Design review of a minibinder against a fungal thiamine-binding domain protein

The target is a thiamine-binding protein domain-containing protein from Basidiomycota, possibly a single domain of the full chain.

Target sequence: MYCCADFCLIPFGSFSLNPDNSSVADELAVVQRILAETRLTHKLNGHGTELEGEWDAVTSAVKSCHQALHDLGVHRICSDIRISTRIDKASGDGANAAKVKAVEDILRK

The site is a face of beta strands bordered by loops, and a 90-residue minibinder lies against it with two helices.

Starting binder sequence: SDGDYEVFVFRGLSASDAYRIILFLENMRMRIAAFINQKNNEGYLILTRDKDNNVTVRLSRRAPPVLYSQLKRRILGLMDFLADDNDDHN

Backbone model:
Amino acid sequence: MYCCADFCLIPFGSFSLNPDNSSVADELAVVQRILAETRLTHKLNGHGTELEGEWDAVTSAVKSCHQALHDLGVHRICSDIRISTRIDKASGDGANAAKVKAVEDILRK
Amino acid sequence: SDGDYEVFVFRGLSASDAYRIILFLENMRMRIAAFINQKNNEGYLILTRDKDNNVTVRLSRRAPPVLYSQLKRRILGLMDFLADDNDDHN
Repeated sequence: MYCCADFCLIPFGSFSLNPDNSSVADELAVVQRILAETRLTHKLNGHGTELEGEWDAVTSAVKSCHQALHDLGVHRICSDIRISTRIDKASGDGANAAKVKAVEDILRK
Repeated sequence: SDGDYEVFVFRGLSASDAYRIILFLENMRMRIAAFINQKNNEGYLILTRDKDNNVTVRLSRRAPPVLYSQLKRRILGLMDFLADDNDDHN
């Protein structure tokens, strides 16, 4: 089942990858590297990370982000996750890109 | 006064965790508001931090029902998540 997901991952606890500041930027960089390794379509936005693909691949990718940060010493992690699916139109890998291309093709005519 | 807002307080926080609670809840406000296309939504969730890193959350009872209920679920869920670290019987 193809899905689109959006998640906000925030690390908590006394450990930080950069103990000199309260920023979560170093933790988010780890997340982006893990998502790049999955080859799933993903995008960092202003309030979270977008991810799309096959359901098991998407959910496993979010788990891998948690696991990678825990392996680096992050004590606790809280993620808010939103997943959407649909059956009224065909969906597949690159669904967002196909939508952009369809609009571009209309505009050329 | 207090009838316009439901109030929640996070206590026993480090400065880092106080910042991260505020970041999390601001992100939840923006994410939920985007899903319901609710513009000008900053006033529905008011977050303040005192000198002891207590975070006070004021959730507006005038928020659209979906925004109110979804924000309340995240506030309560985060309080439950953090309570395991703040147990005096650790």

The target's strands present a nonpolar patch of C8, I10, F12 and C78 alongside the charged D6, D80, R76 and R82, while its loops add S22, V24 and H47. All structures and binding changes here are computed predictions, not laboratory measurements. Each candidate mutates the binder that is the running best at the time, beginning with the starting design.

If R20V and I21W are introduced together in the first helix, predicted binding falls sharply. Binder R20 lies across target I10, P11, F12 and V24 and hydrogen bonds to the P11 backbone, whereas binder I21 only grazes F12. The candidate has no reliable bound structure, and the effects of the two mutations cannot be separated here.

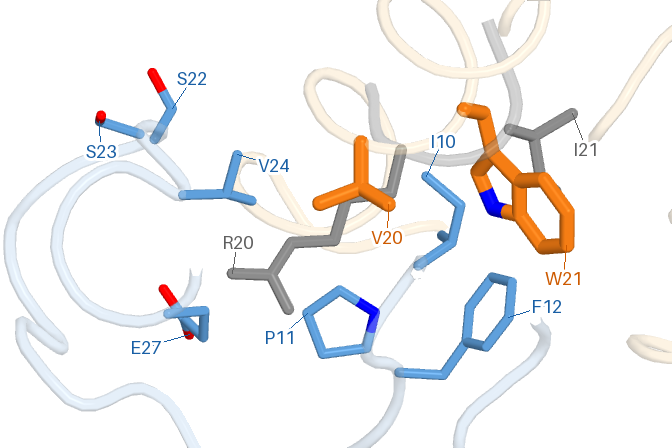
R20V and I21W near target I10, P11, F12 and V24, with old side chains in gray, new ones in orange and target residues in blue. Each close-up shows one of several predicted models, with close polar atoms joined by dashes; only those that persist from model to model count as bonds in the text.

The binder with F35D and F81I, one in each helix, is predicted to underperform the running best. Binder F35 rests on target R82, and binder F81 covers target F12, R76, I77 and C78. Losing either aromatic face could be responsible, but the new complex is too uncertain to say.

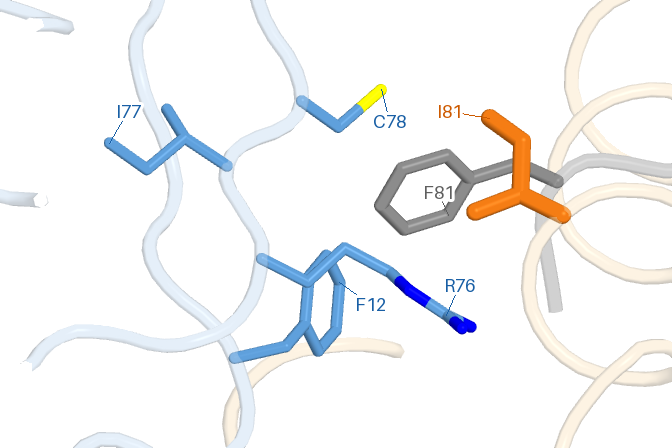
F81I beside target F12, R76, I77 and C78.

R31W, in the first helix, greatly weakens predicted affinity. The arginine forms salt bridges and backbone hydrogen bonds with target D6 and D80, and touches F7, C8 and H47. No dependable pose emerges with tryptophan, whose neutral ring probably cannot satisfy this acidic pair.

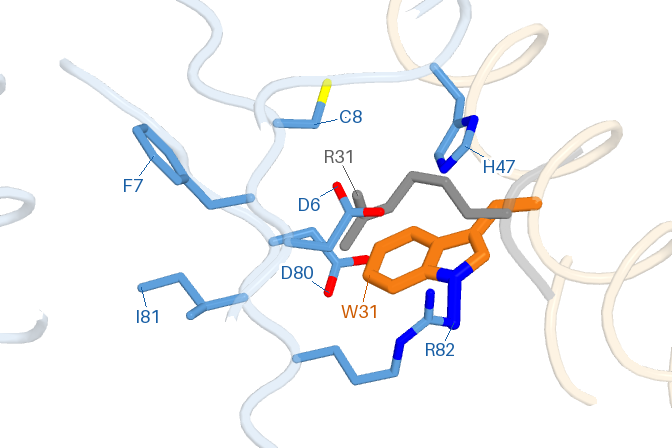
R31W among target D6, C8, H47 and D80.

If N40P is introduced in a binder loop, predicted binding improves. Neither residue keeps contact with the target, so the interface does not explain the gain, though proline may help by restricting the loop. N40P is carried forward.

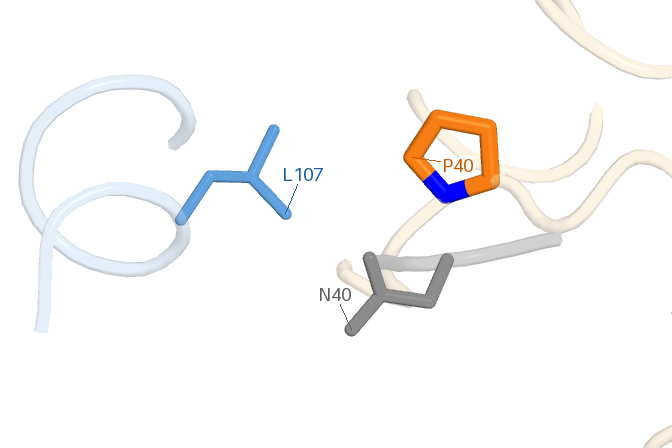
N40P and target L107, with the old binder overlaid on the new pose.

The binder with N37G is expected to roughly match the running best. This loop position makes no lasting target contact as asparagine or glycine, and the mutation is not kept.

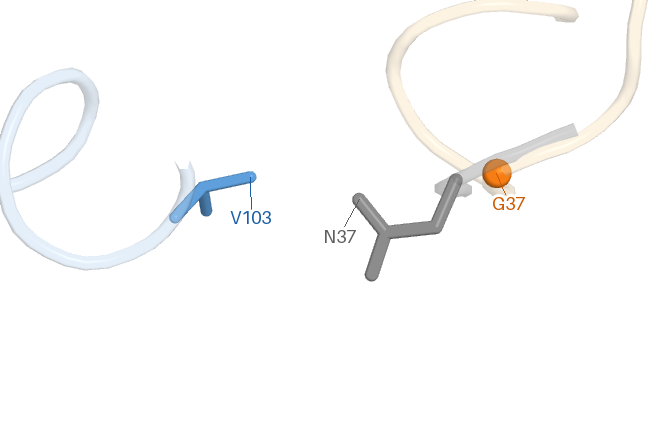
N37G shown with target V103.

V66Y, in the second helix, leaves predicted affinity about as it is. Neither side chain engages the target steadily. Binder F81 loses its contact with target I77 at no apparent cost, and the running best stands.

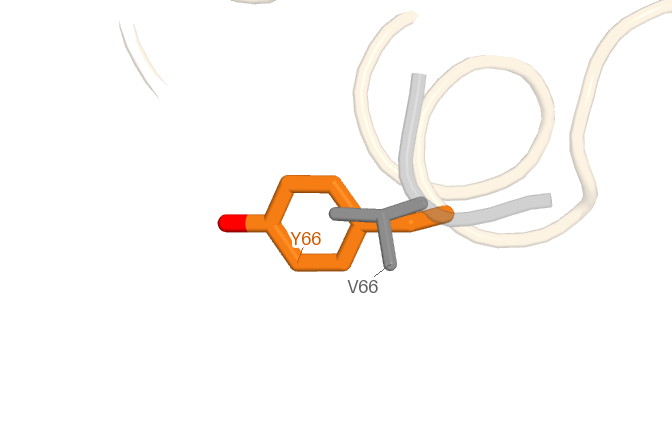
V66Y, with no target residue close enough to draw.

If L23W is made in the first helix, predicted binding is severely impaired. Leucine sits against target I10 and V24, and tryptophan keeps both while reaching C8. Elsewhere, binder R20 gains a salt bridge to target E27 and binder I21 meets target F12. However, binder F24 leaves target C78, and binder R31 loses target F7 and its hydrogen bond to the D80 backbone. The larger ring seems to unsettle its neighbors.

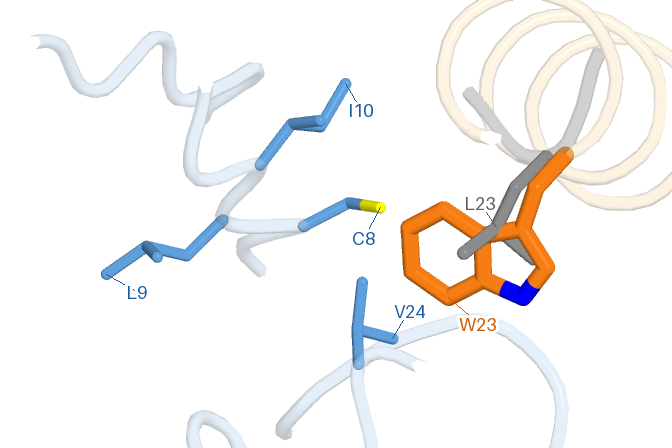
L23W beside target C8, I10 and V24.

The binder with Y19Q, in the first helix, is predicted to be about level with the running best. Both residues lean on target S22, and glutamine adds a hydrogen bond to its backbone, perhaps only replacing one with water. The binder keeps Y19.

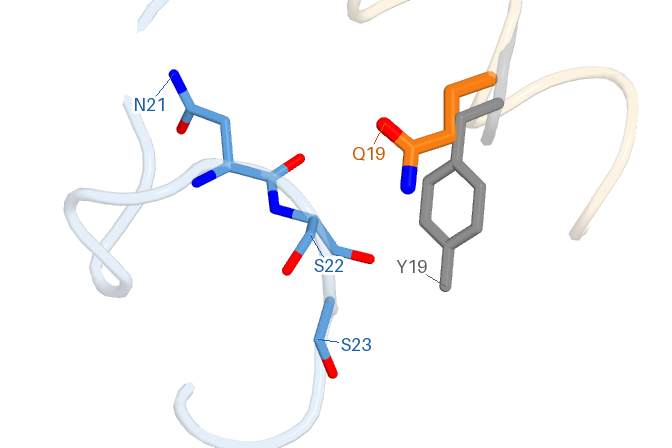
Y19Q next to target N21, S22 and S23.

R20L lowers expected affinity steeply and leaves no trustworthy pose. Leucine is nonpolar, like target I10, F12 and V24, but it lacks arginine's reach and cannot offer a side-chain hydrogen bond to the P11 backbone. Either shortfall may matter.

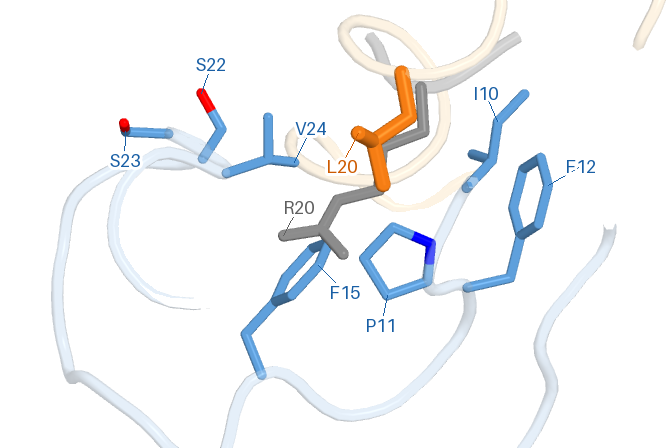
R20L near target I10, P11, F12 and V24.

If F24H is introduced in the first helix, the prediction is much weaker binding. Phenylalanine spans target I10, C78 and D80 in the middle of the site. The candidate cannot be placed with confidence, and a smaller, polar ring probably suits this largely nonpolar surface poorly.

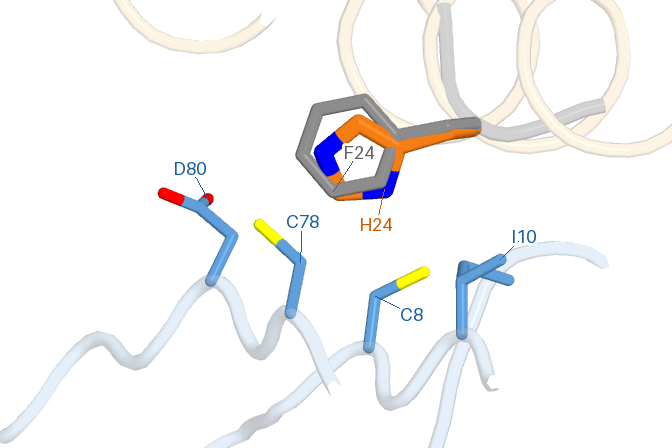
F24H with target C8, I10, C78 and D80.

The binder with M28Y and R31S, both in the first helix, falls far below the running best in predicted binding. Binder M28 touches target C8 and D80, next to the salt bridges from binder R31. Serine cannot replace those bridges and tyrosine may crowd the strands, but with both changed and no reliable pose, the loss cannot be apportioned.

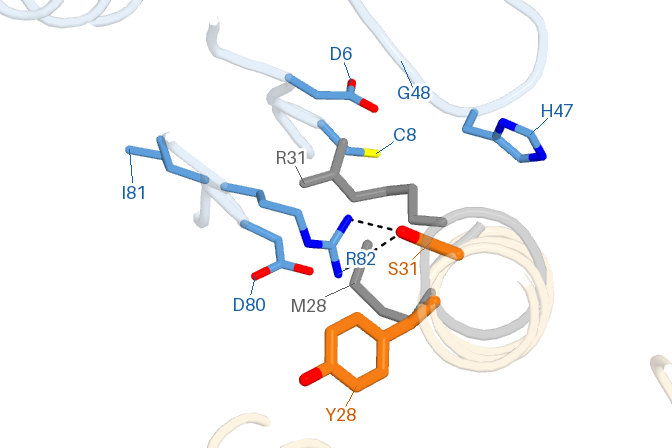
M28Y and R31S near target D6, C8, H47 and D80.

F81H, in the second helix, weakens predicted affinity. Histidine still touches target R76, and its backbone keeps the hydrogen bond there, but the packing against F12, I77 and C78 is gone. Binder I21 settles against target F12 without making up the difference, which suggests that phenylalanine's nonpolar coverage matters.

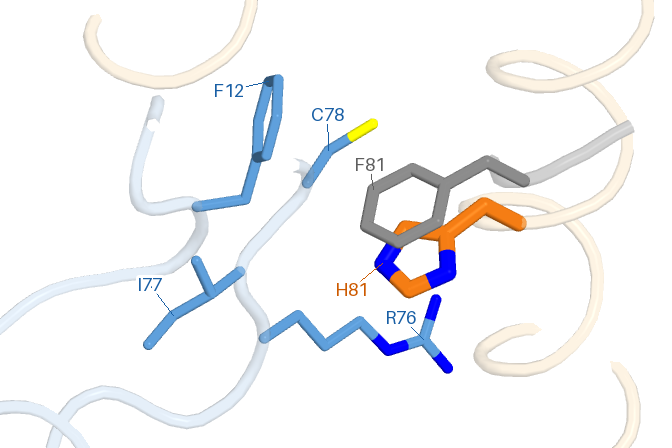
F81H beside target F12, R76, I77 and C78.

If R20I and F35Q are combined, modelled binding drops heavily. They remove the arginine that bonds to the target's P11 backbone and a ring that, in the running best, lies on target D6 and R82. The resulting pose is uncertain. The loss is consistent with R20L, although F35Q may contribute.

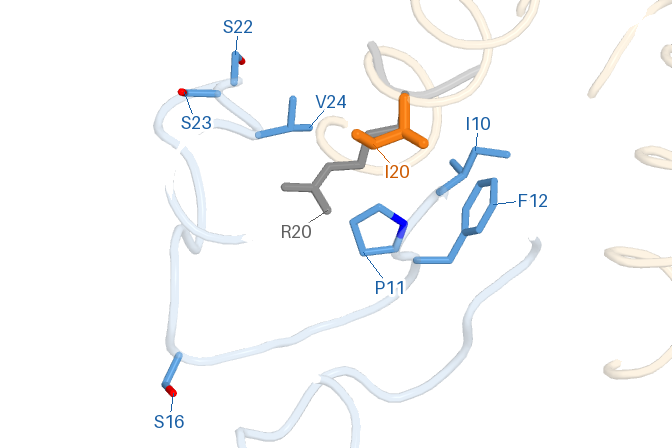
R20I near target I10, P11, F12 and V24.

The binder with R20V alone is predicted to trail the running best by a wide margin, again without a credible pose. Valine therefore does not need I21W to do harm. Like leucine and isoleucine, it probably lacks the length and hydrogen bond donor suited to the surface around target P11.

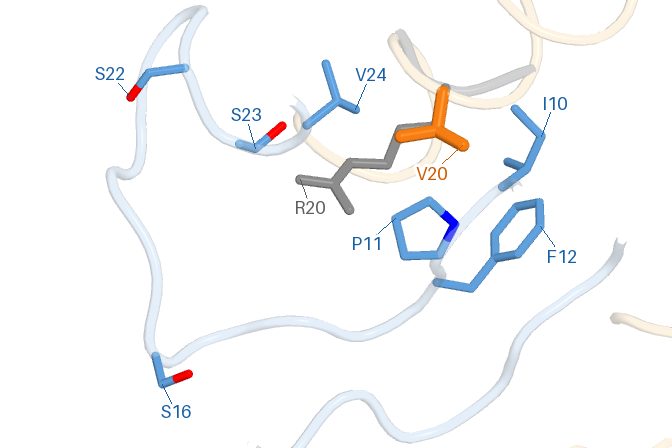
R20V with target I10, P11, F12 and V24.

F24L greatly reduces computed affinity. Leucine retains target I10 and C78 and exchanges D80 for F12. Binder I21 gains contact with target F12 and binder R31 a backbone hydrogen bond to target R82, but binder M28 and L78 come away from target C8 and F12, respectively. Taken with F24H, this suggests a need for a ring that is both flat and nonpolar.

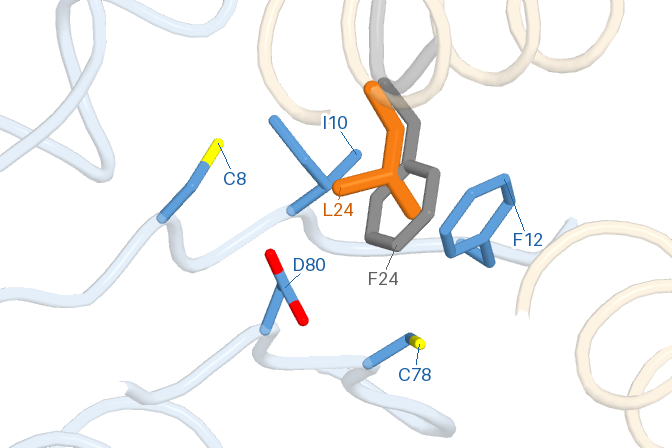
F24L among target I10, F12, C78 and D80.

If R74Y is introduced in the second helix, expected binding is far poorer. The arginine forms a salt bridge with target D80 that tyrosine cannot make. Lost charge pairing is a plausible cause, though there is no firm structure to check it against.

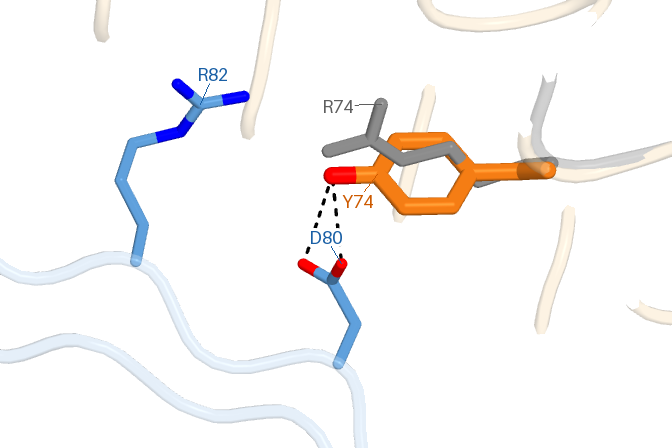
R74Y near target D80 and R82.

The binder with I21V and V66Y is predicted to outbind the running best. Valine brushes target F12 as lightly as isoleucine does, and binder position 66 still has no steady partner, so the contacts offer no explanation. Since V66Y alone changes little, the gain likely comes from I21V or from the combination. Both are carried forward alongside N40P.

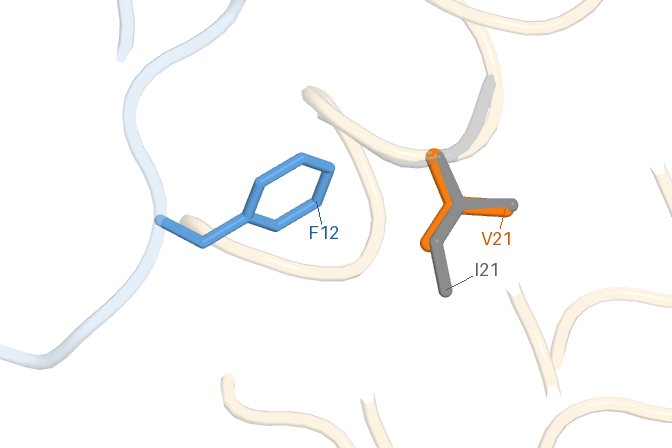
I21V beside target F12.

L23R sharply weakens modelled affinity. Leucine's packing against target I10 and V24 gives way to glancing contact with I10 and G46. A long, charged side chain appears ill suited to this nonpolar spot, and together with L23W the result points to a moderately sized hydrophobic residue.

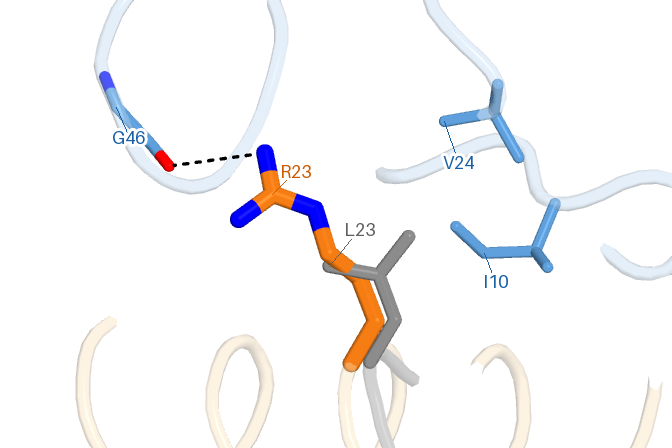
L23R near target I10, V24 and G46.

If M28A is introduced, predicted binding strengthens. Methionine lies against target C8 and D80, whereas alanine only skims D80, and binder R31 regains a hydrogen bond to the target's D6 backbone. The smaller side chain may give that arginine room to settle. M28A is kept.

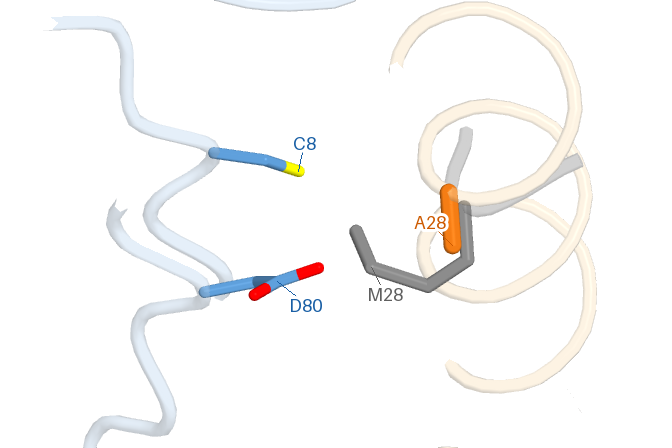
M28A beside target C8 and D80.

The best design overall carries I21V, M28A, N40P and V66Y. It is predicted to bind far better than the start, with a confidently modelled interface.

Final binder sequence: SDGDYEVFVFRGLSASDAYRVILFLENARMRIAAFINQKPNEGYLILTRDKDNNVTVRLSRRAPPYLYSQLKRRILGLMDFLADDNDDHN

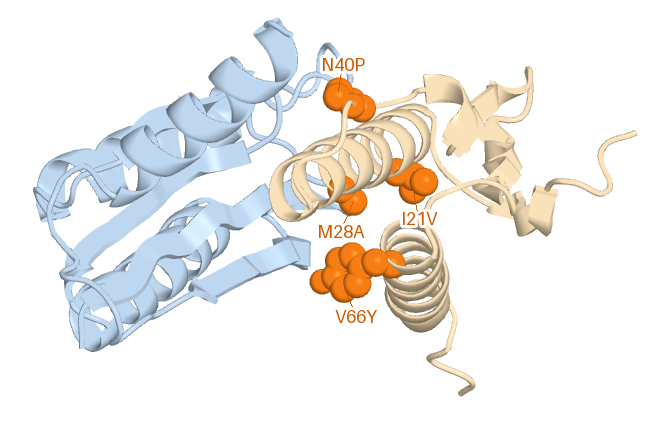
The final complex, with the target in pale blue, the binder in pale orange and side chains that differ from the start as orange spheres.

The predictions favor a nonpolar center flanked by arginines. On the binder, that means leucine at 23 against target I10 and V24, phenylalanine at 24 over target I10 and C78, and phenylalanine at 81 across target F12, I77 and C78. Binder R20 reaches the target's backbone at P11 and S22, binder R31 pairs with target D6 and D80, and binder R74 also pairs with D80. Binder D17, L78 and L82 meet target F12, and binder D85 bridges to target R76, though no candidate tests these four positions.

The predictions argue against replacing those arginines with neutral residues, shrinking either phenylalanine or making it polar, and putting bulk or charge at binder position 23. They favor keeping those contacts intact and adjusting the binder around them, with alanine at 28, proline at loop position 40, and valine at 21 together with tyrosine at 66.